# Substitutions in an antibody Fv designed against a mosquito cystatin-like protein

The site on the putative cystatin-like protein of Aedes albopictus posed a mixed chemical problem. A turn of valine, alanine and glycine offered only small nonpolar surfaces and backbone groups, whereas the neighbouring surface combined bulky tryptophans with a charged arginine.

Target sequence: MDGAPEPVRVGGVNPMENLETEHHDFIKAALEQSKTHAGRKYKIVRATQQVVAGSLHTFYIVFEDDETQQEYKITAWSRPWLQDKGEGLKLTFDKHEKK

Starting Fv: VH: QVQLVQSGAEVKKPGSSVKVSCKASGYTLSDYLLHWVRQAPGQGLEWIGYIFPLFDSTEYNQKFKDKATITADESTNTAYMELSSLRSEDTAVYYCARQENYIGYWGQGTLVTVSS VL: DIQMTQSPSTLSASVGDRVTITCSASSSLNYLHWYQQKPGKAPKLLIYTNDKLASGVPARFSGSGSGTEFTLTISSLQPDDFATYYCHQHFYAPLTFGQGTKVEVK

Predicted starting complex, target first:
Amino acid sequence: MDGAPEPVRVGGVNPMENLETEHHDFIKAALEQSKTHAGRKYKIVRATQQVVAGSLHTFYIVFEDDETQQEYKITAWSRPWLQDKGEGLKLTFDKHEKK
Amino acid sequence: QVQLVQSGAEVKKPGSSVKVSCKASGYTLSDYLLHWVRQAPGQGLEWIGYIFPLFDSTEYNQKFKDKATITADESTNTAYMELSSLRSEDTAVYYCARQENYIGYWGQGTLVTVSS
Amino acid sequence: DIQMTQSPSTLSASVGDRVTITCSASSSLNYLHWYQQKPGKAPKLLIYTNDKLASGVPARFSGSGSGTEFTLTISSLQPDDFATYYCHQHFYAPLTFGQGTKVEVK
């Protein structure tokens, strides 16, 4: 809970320029939930973190074996007061299509 | 530009219910936590609960768990809060507000008056 | 639940005064925010994350503190600053506000 990154620019979303092993754990967990992408090698293109009710991490990744370099968006929402109920982490994994 | 526009003031009788709307523009409602906060006349700010549509999740202040129901309609980019079994102590201004690293965007407020 | 107590509850001051408001939290916080509210209006963010000035907020406002003790300071009170001020935390649910501090004309 005290592991939130440094304060961000106005508008509320923090770039995450130095990624920790913990953040790769979030990504790997989201890929495991996807089933079809479990264990695939990836590169993080960009990442952000917000202080909300808990913490909200957003990762944009590409798979290293994908010639199209399709971006995927992973969102990890951590609520430490729900950890004991097994509901402390929620994850999404989706294709990211630029507008 | 991000805006939250709430429905108009309501006058209700005890025992009835009310549904307050909060229409978001300038952003996709489902991507952010949206809070409801109330302020009774002459009183401070009191958090009711939030909805985070991306994760299909709501959480309520225990005080309001059986009073308030928060929903969102993603097709109209609008959040709602329904208050049931209204009593005079539910008279307040109700705000919706969007969360990022802080709660920075607030609706204009909706006065709900409960009187017989 | 994290309770926050502001001091004082009401403060009488004159234009030009240095005004200090404190917020004491029942548990240590990393992220404490300050809001200004005028009658009939929604709260307005002044300071986020303890000491960061929100966009468009005059430099006479500043925040300080850490752990359980936080301070909002107005270096030279202006007519536009007579209002009620709230401290707020949102990292832990339930989200909580201080009870408010009304700054009024002496």

All structures and effects described here were predicted by a model, and none was checked in the laboratory. The prefixes H: and L: denote the binder's heavy and light chains, and unprefixed residues belong to the target. Numbering is sequential along each chain. Each mutant was compared with its parent sequence, the best design at that point.

## L:N30E and L:F91M

The predicted effect of L:N30E with L:F91M was strongly negative. In CDR-L3, L:Phe91 had rested against Val51 and Gly54 and shared a backbone hydrogen bond with Gly54, whereas methionine only grazed Gly54 and Trp81. Neither residue at L:30, in CDR-L1, made a lasting contact, so loss of the ring beside the turn was the likelier cause.

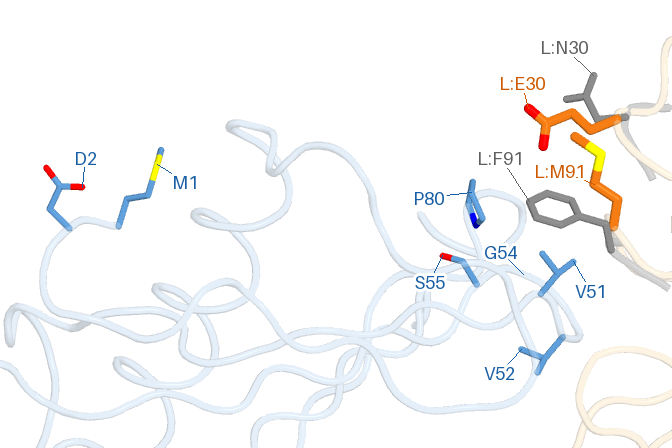
L:F91M and L:N30E with target Val51, Gly54 and Pro80, showing old side chains in gray, new ones in orange and target residues in blue. Here and below, any dashes link polar atoms that lie close in one sampled model; a bond that most other predictions lack is treated as absent in the text.

## H:Y32H and H:Q99I

This mutant, carrying H:Y32H and H:Q99I, was expected to be a stronger binder. H:Tyr32 in CDR-H1 had brushed Gln50, and H:Gln99 in CDR-H3 had contacted Val52 and hydrogen-bonded to the Val51 backbone. Neither replacement touched the target consistently. H:Asn101 moved its packing from Gln50 to Val51 and now bonded to Val51 through its own backbone, while L:His90 lost its hydrogen bond to Val52. CDR-H3 may have settled more favorably, but the contacts did not clearly explain the gain. Both substitutions were carried forward.

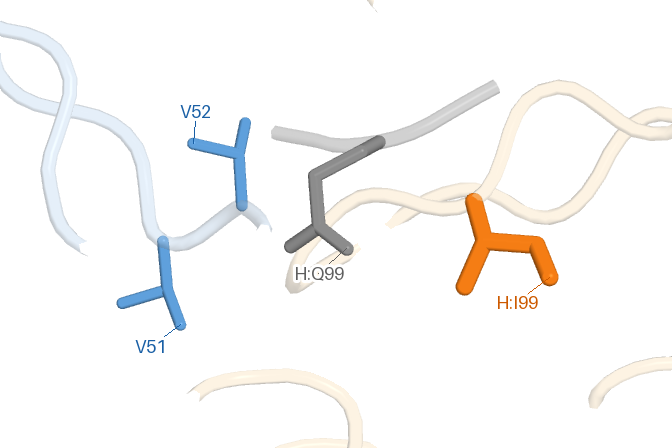
H:Q99I with target Val51 and Val52.

## H:F55G and H:E59Y

Combining H:F55G and H:E59Y in CDR-H2 gave a mutant far inferior by the score. H:Phe55 had covered Thr75, Trp77, Lys90, Leu91 and Thr92, a strand surface that glycine hardly reached. H:Tyr59 lay against Trp81 and Leu82 but lacked the glutamate's salt bridge to Arg79 and hydrogen bond to Trp81. H:Tyr50 also lost its bond to Arg79. Reduced burial and the loss of the arginine's partners could both have contributed.

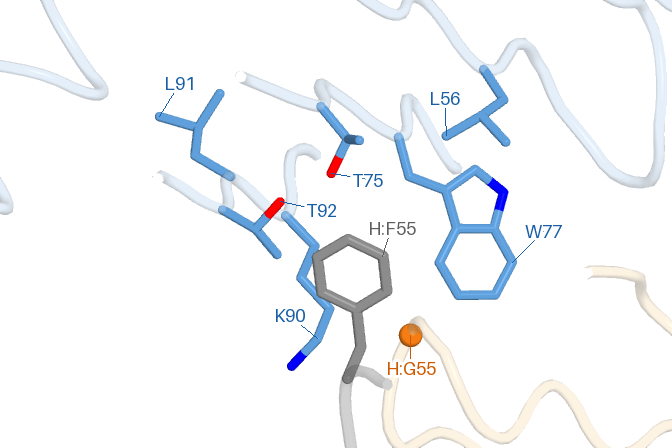
H:F55G with target Thr75, Trp77, Lys90, Leu91 and Thr92.

## H:F55L and L:L95Y

A much weaker binder was expected from H:F55L with L:L95Y. In the parent sequence, H:Phe55 lay across the strands around Trp77, and L:Leu95 in CDR-L3 just reached Ala53. The mutant could not be placed reliably on the target, so no new contacts were available to explain the result.

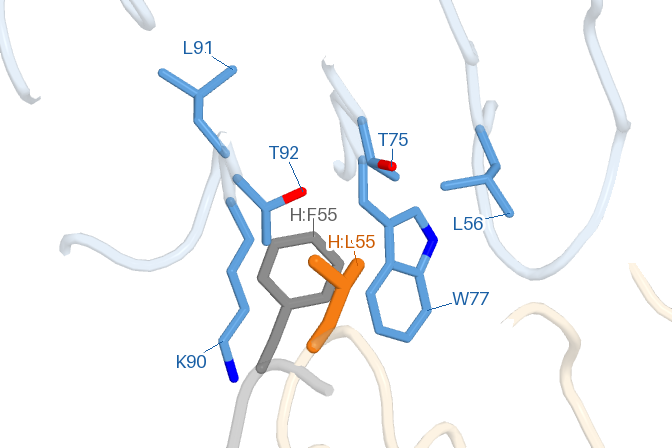
H:F55L with target Leu56, Thr75, Trp77 and Lys90.

## H:E100T and L:Y31F

H:E100T with L:Y31F had an essentially neutral predicted effect. Threonine in CDR-H3 gave up the glutamate's hydrogen bond to Gln50, while phenylalanine in CDR-L1 kept the tyrosine's contact with Val51. New hydrogen bonds from H:Arg98, H:Asn101 and H:Tyr102 to the backbones of Gly3, Val51 and Ala4, respectively, may have offset the loss. The parent sequence was retained.

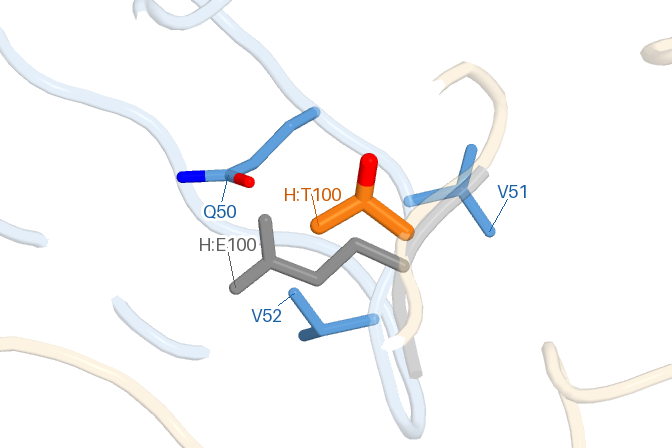
H:E100T with target Gln50, Val51 and Val52.

## H:Y50V and L:Y31F

The mutant bearing H:Y50V and L:Y31F was inferior by the score. H:Tyr50 in CDR-H2 had packed against Ala53 and Trp77 and hydrogen-bonded to Arg79. Valine made no persistent contact, and the Fv shifted on the target. Because L:Phe31 still met Val51 and had been tolerated in the preceding mutant, shortening H:50 was the more probable cause.

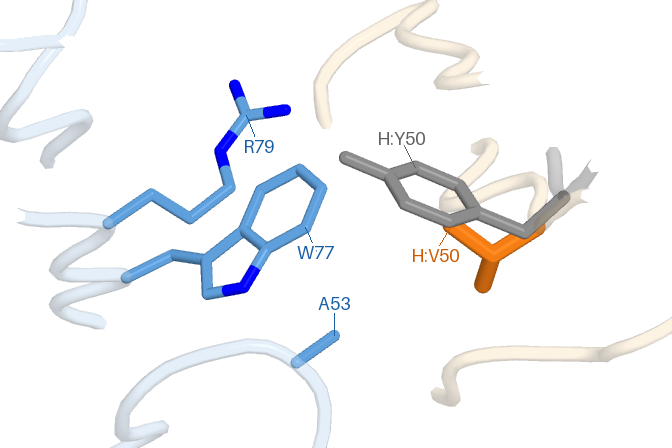
H:Y50V with target Ala53, Trp77 and Arg79.

## H:S57F and L:L95Y

With H:S57F and L:L95Y, the Fv was expected to be a much weaker binder. H:Ser57 in CDR-H2 had contacted Trp77, and phenylalanine reached Arg79 as well, while L:Tyr95 engaged Ala53 more fully than leucine had. However, the Fv moved, Arg79 lost its bonds to H:Tyr50 and H:Glu59, and H:Leu33 left Trp77. A new salt bridge between H:Asp31 and Lys73 did not compensate. Added bulk at either position may have displaced the existing interactions.

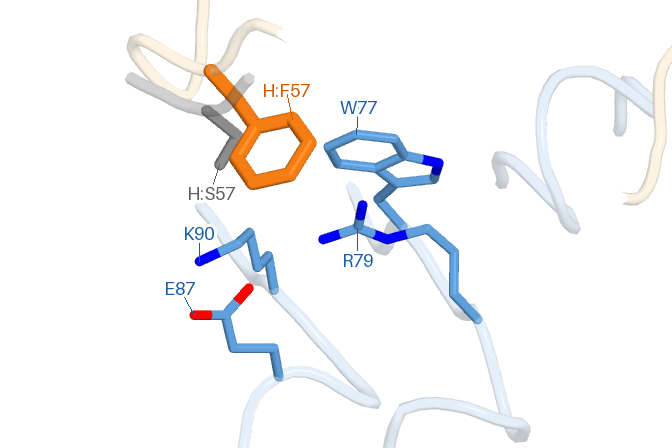
H:S57F with target Trp77, Arg79, Glu87 and Lys90.

## H:F52M and L:A93V

The predicted effect of H:F52M with L:A93V was negative. H:Phe52 in CDR-H2 had spanned Leu56 and Trp77, but methionine kept only Trp77. In CDR-L3, valine added Ala53 to the alanine's contact with Trp81. The binding orientation changed, and H:Tyr102 gained contacts with Ala4 and Pro5. Either the missing flat ring or the larger side chain at L:93 could have disturbed the fit.

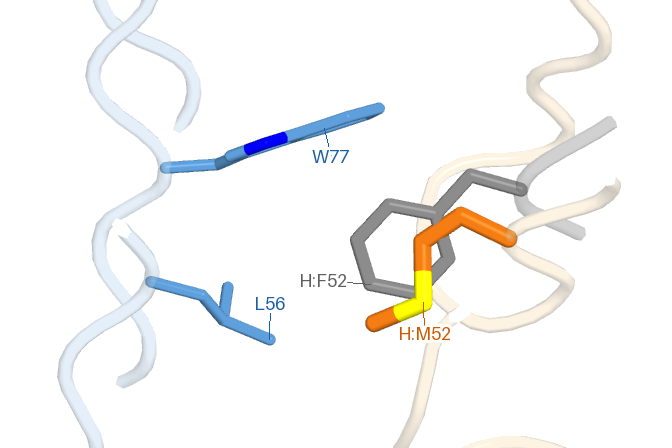
H:F52M with target Leu56 and Trp77.

## H:Y102L and L:H90F

Together, H:Y102L and L:H90F were superior by the score. In CDR-H3, H:Tyr102 had lacked a stable contact, and leucine only skimmed Ala4 and Glu6. In CDR-L3, L:Phe90 kept the histidine's packing against Val51 but not its Val52 contact or its hydrogen bonds to the Val51 and Ala53 backbones. Elsewhere, H:Phe55 reached Leu56, H:Glu100 reached Val52, and H:Asn101 added a hydrogen bond to the Val51 backbone. A nonpolar ring may have suited the valine-rich turn, although the two effects were not separated. Both substitutions entered the parent sequence.

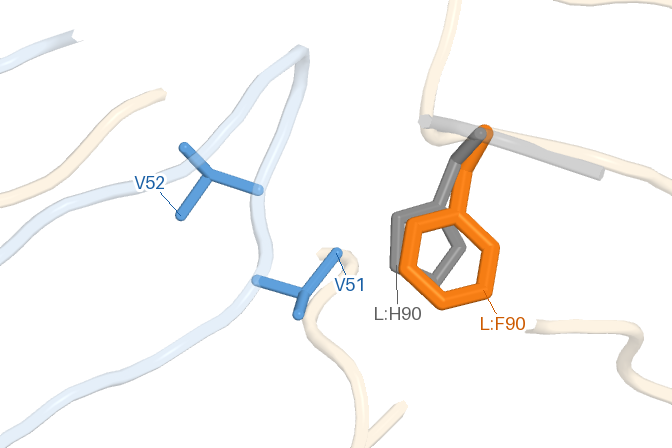
L:H90F with target Val51 and Val52.

## H:F52K and H:L54W

The CDR-H2 pair H:F52K and H:L54W had a strongly negative predicted effect. H:Phe52 had contacted Leu56 and Trp77, and H:Leu54 had contacted Thr75 and Thr92. No dependable complex was obtained for the mutant. A charge against nonpolar surface and crowding by the indole were plausible but unconfirmed explanations.

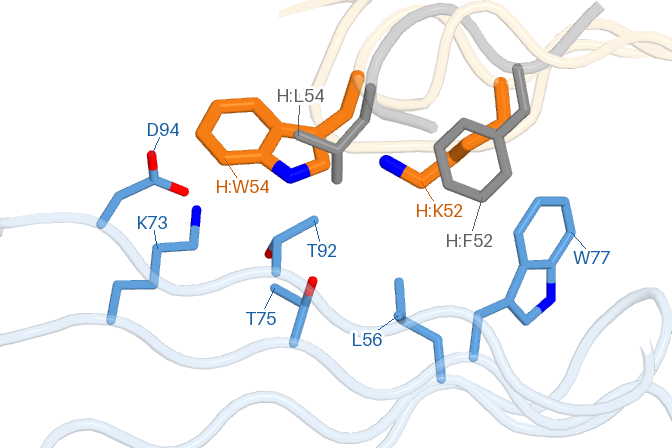
H:F52K and H:L54W with target Leu56, Thr75, Trp77 and Thr92.

## L:F90I and L:F91G

Introducing L:F90I and L:F91G left the Fv far inferior by the score. Isoleucine preserved the contact of L:90 with Val51. Glycine, however, lost the packing of L:Phe91 against Val51, Gly54 and Pro80, along with the backbone bond to Gly54. The Fv shifted, separating H:Phe55 from Leu56 and breaking the bond between H:Glu100 and Gln50. Taken with the earlier methionine mutant, this suggested that the L:91 ring helped hold CDR-L3 against the turn.

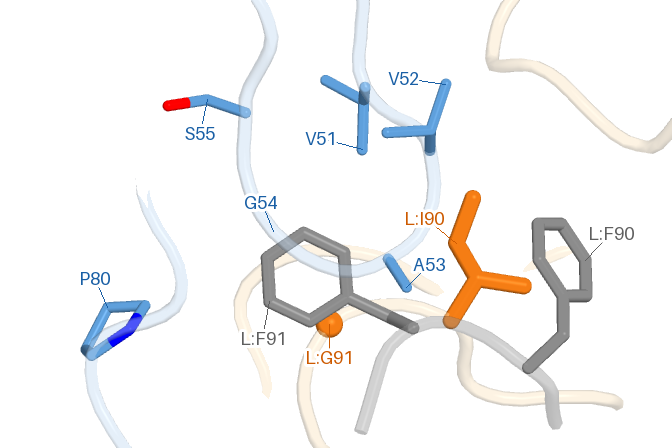
L:F90I and L:F91G with target Val51, Val52, Gly54 and Pro80.

## H:E100N and L:Y31F

The mutant with H:E100N and L:Y31F was expected to bind about as well as the parent sequence. Asparagine kept the hydrogen bond to Gln50 and traded the Val52 contact for packing and a hydrogen bond at the Gly12 backbone. L:Phe31 again lay against Val51. Neither the charge at H:100 nor the hydroxyl at L:31 appeared necessary, and neither substitution was kept.

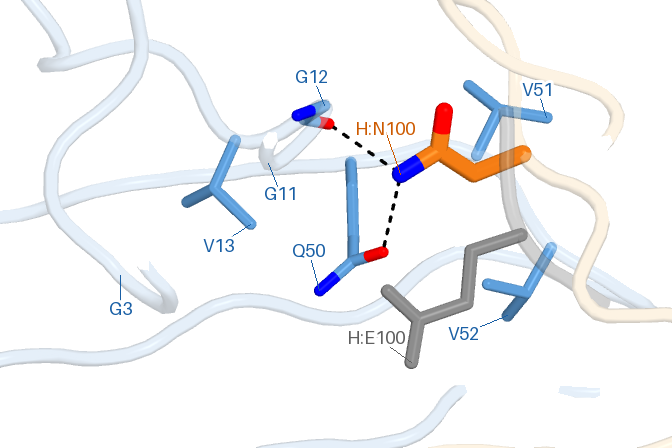
H:E100N with target Gly12, Gln50 and Val52.

## H:S57R and L:Y92L

For H:S57R with L:Y92L, the predicted effect was large and negative. H:Ser57 had sat against Trp77, and L:Tyr92 in CDR-L3 against Trp81. The mutant's placement was too uncertain for contacts to be assigned. A long cation near Arg79 and Lys90 might have caused crowding or repulsion, and leucine might have covered Trp81 less well.

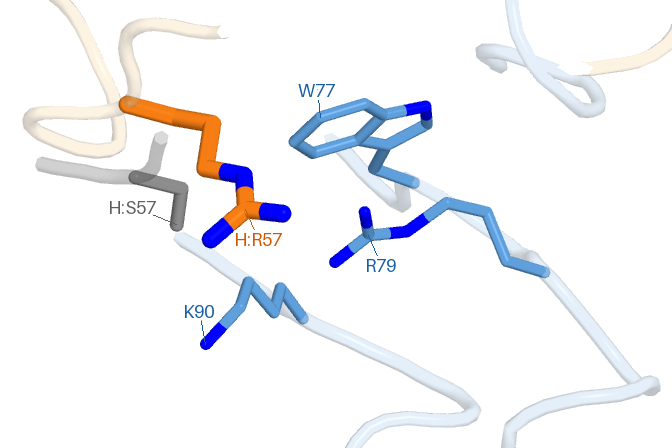
H:S57R with target Trp77, Arg79 and Lys90.

## H:E59M and H:L102V

H:E59M with H:L102V was expected to yield a weaker binder. Methionine lost the glutamate's salt bridge to Arg79 and hydrogen bond to Trp81, keeping only a glancing contact with that tryptophan. H:Val102 lost the leucine's marginal contacts with Ala4 and Glu6, while L:Phe90 gained Val52. Removal of the carboxylate was the likelier cause, consistent with the mutant containing H:E59Y.

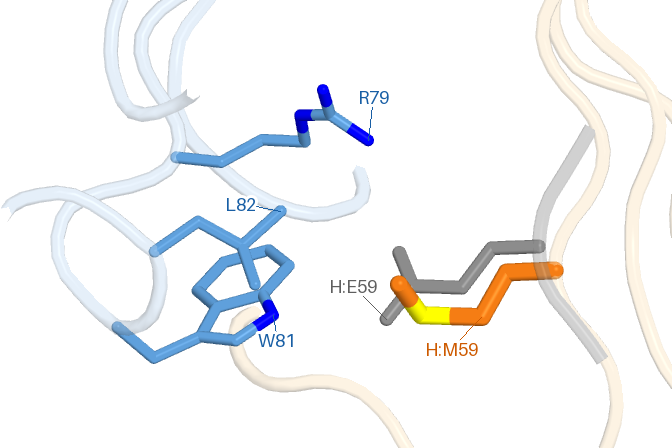
H:E59M with target Arg79, Trp81 and Leu82.

## H:Y105N and L:Y31V

By the score, H:Y105N with L:Y31V was comparable to the parent sequence. Asparagine in CDR-H3 lost the tyrosine's contact with Asp2, whereas L:Val31 still met Val51. The Asp2 contact therefore seemed dispensable, and a small nonpolar side chain seemed adequate at L:31. The substitutions were not adopted.

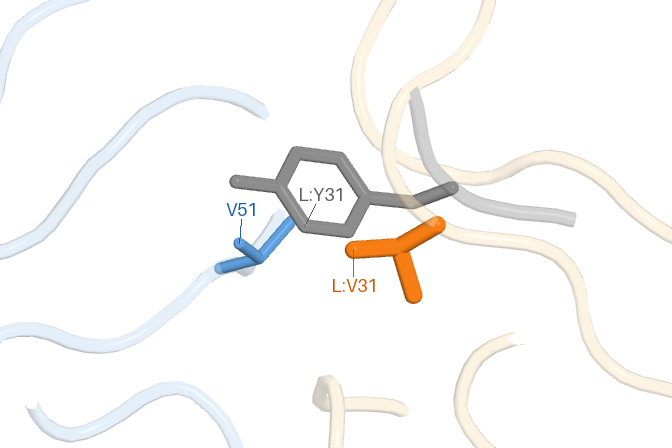
L:Y31V with target Val51.

## The resulting design and the site's preferences

The best design carried H:Y32H, H:Q99I, H:Y102L and L:H90F. It was superior to the starting Fv by the score, and its interface was modelled with confidence.

Final Fv: VH: QVQLVQSGAEVKKPGSSVKVSCKASGYTLSDHLLHWVRQAPGQGLEWIGYIFPLFDSTEYNQKFKDKATITADESTNTAYMELSSLRSEDTAVYYCARIENLIGYWGQGTLVTVSS VL: DIQMTQSPSTLSASVGDRVTITCSASSSLNYLHWYQQKPGKAPKLLIYTNDKLASGVPARFSGSGSGTEFTLTISSLQPDDFATYYCHQFFYAPLTFGQGTKVEVK

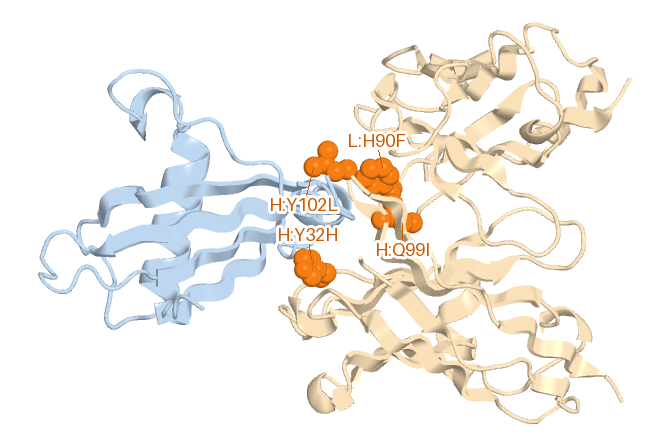
The whole final complex, with the target in pale blue, the binder in pale orange and side chains differing from the start as orange spheres.

Because substitutions came in pairs, preferences at single positions remained inferences. The predictions favored aromatic side chains at H:50, H:52 and H:55 around Trp77, with leucine retained at H:54 and a small residue at H:57. They also favored glutamate at H:59, which joined H:Tyr50 in holding Arg79. At the turn from Val51 to Gly54, they favored phenylalanine at L:91 and backbone hydrogen bonds from L:91 and H:101.

The gains came from pairs that placed nonpolar residues at H:99, H:102 and L:90 while leaving this core intact, and H:100, H:105 and L:31 tolerated the replacements tried. The predictions argued against removing the core rings, neutralizing H:59, adding positive charge at H:52 or H:57, or enlarging H:54, H:57 or L:95, even where the larger side chain made new contacts of its own.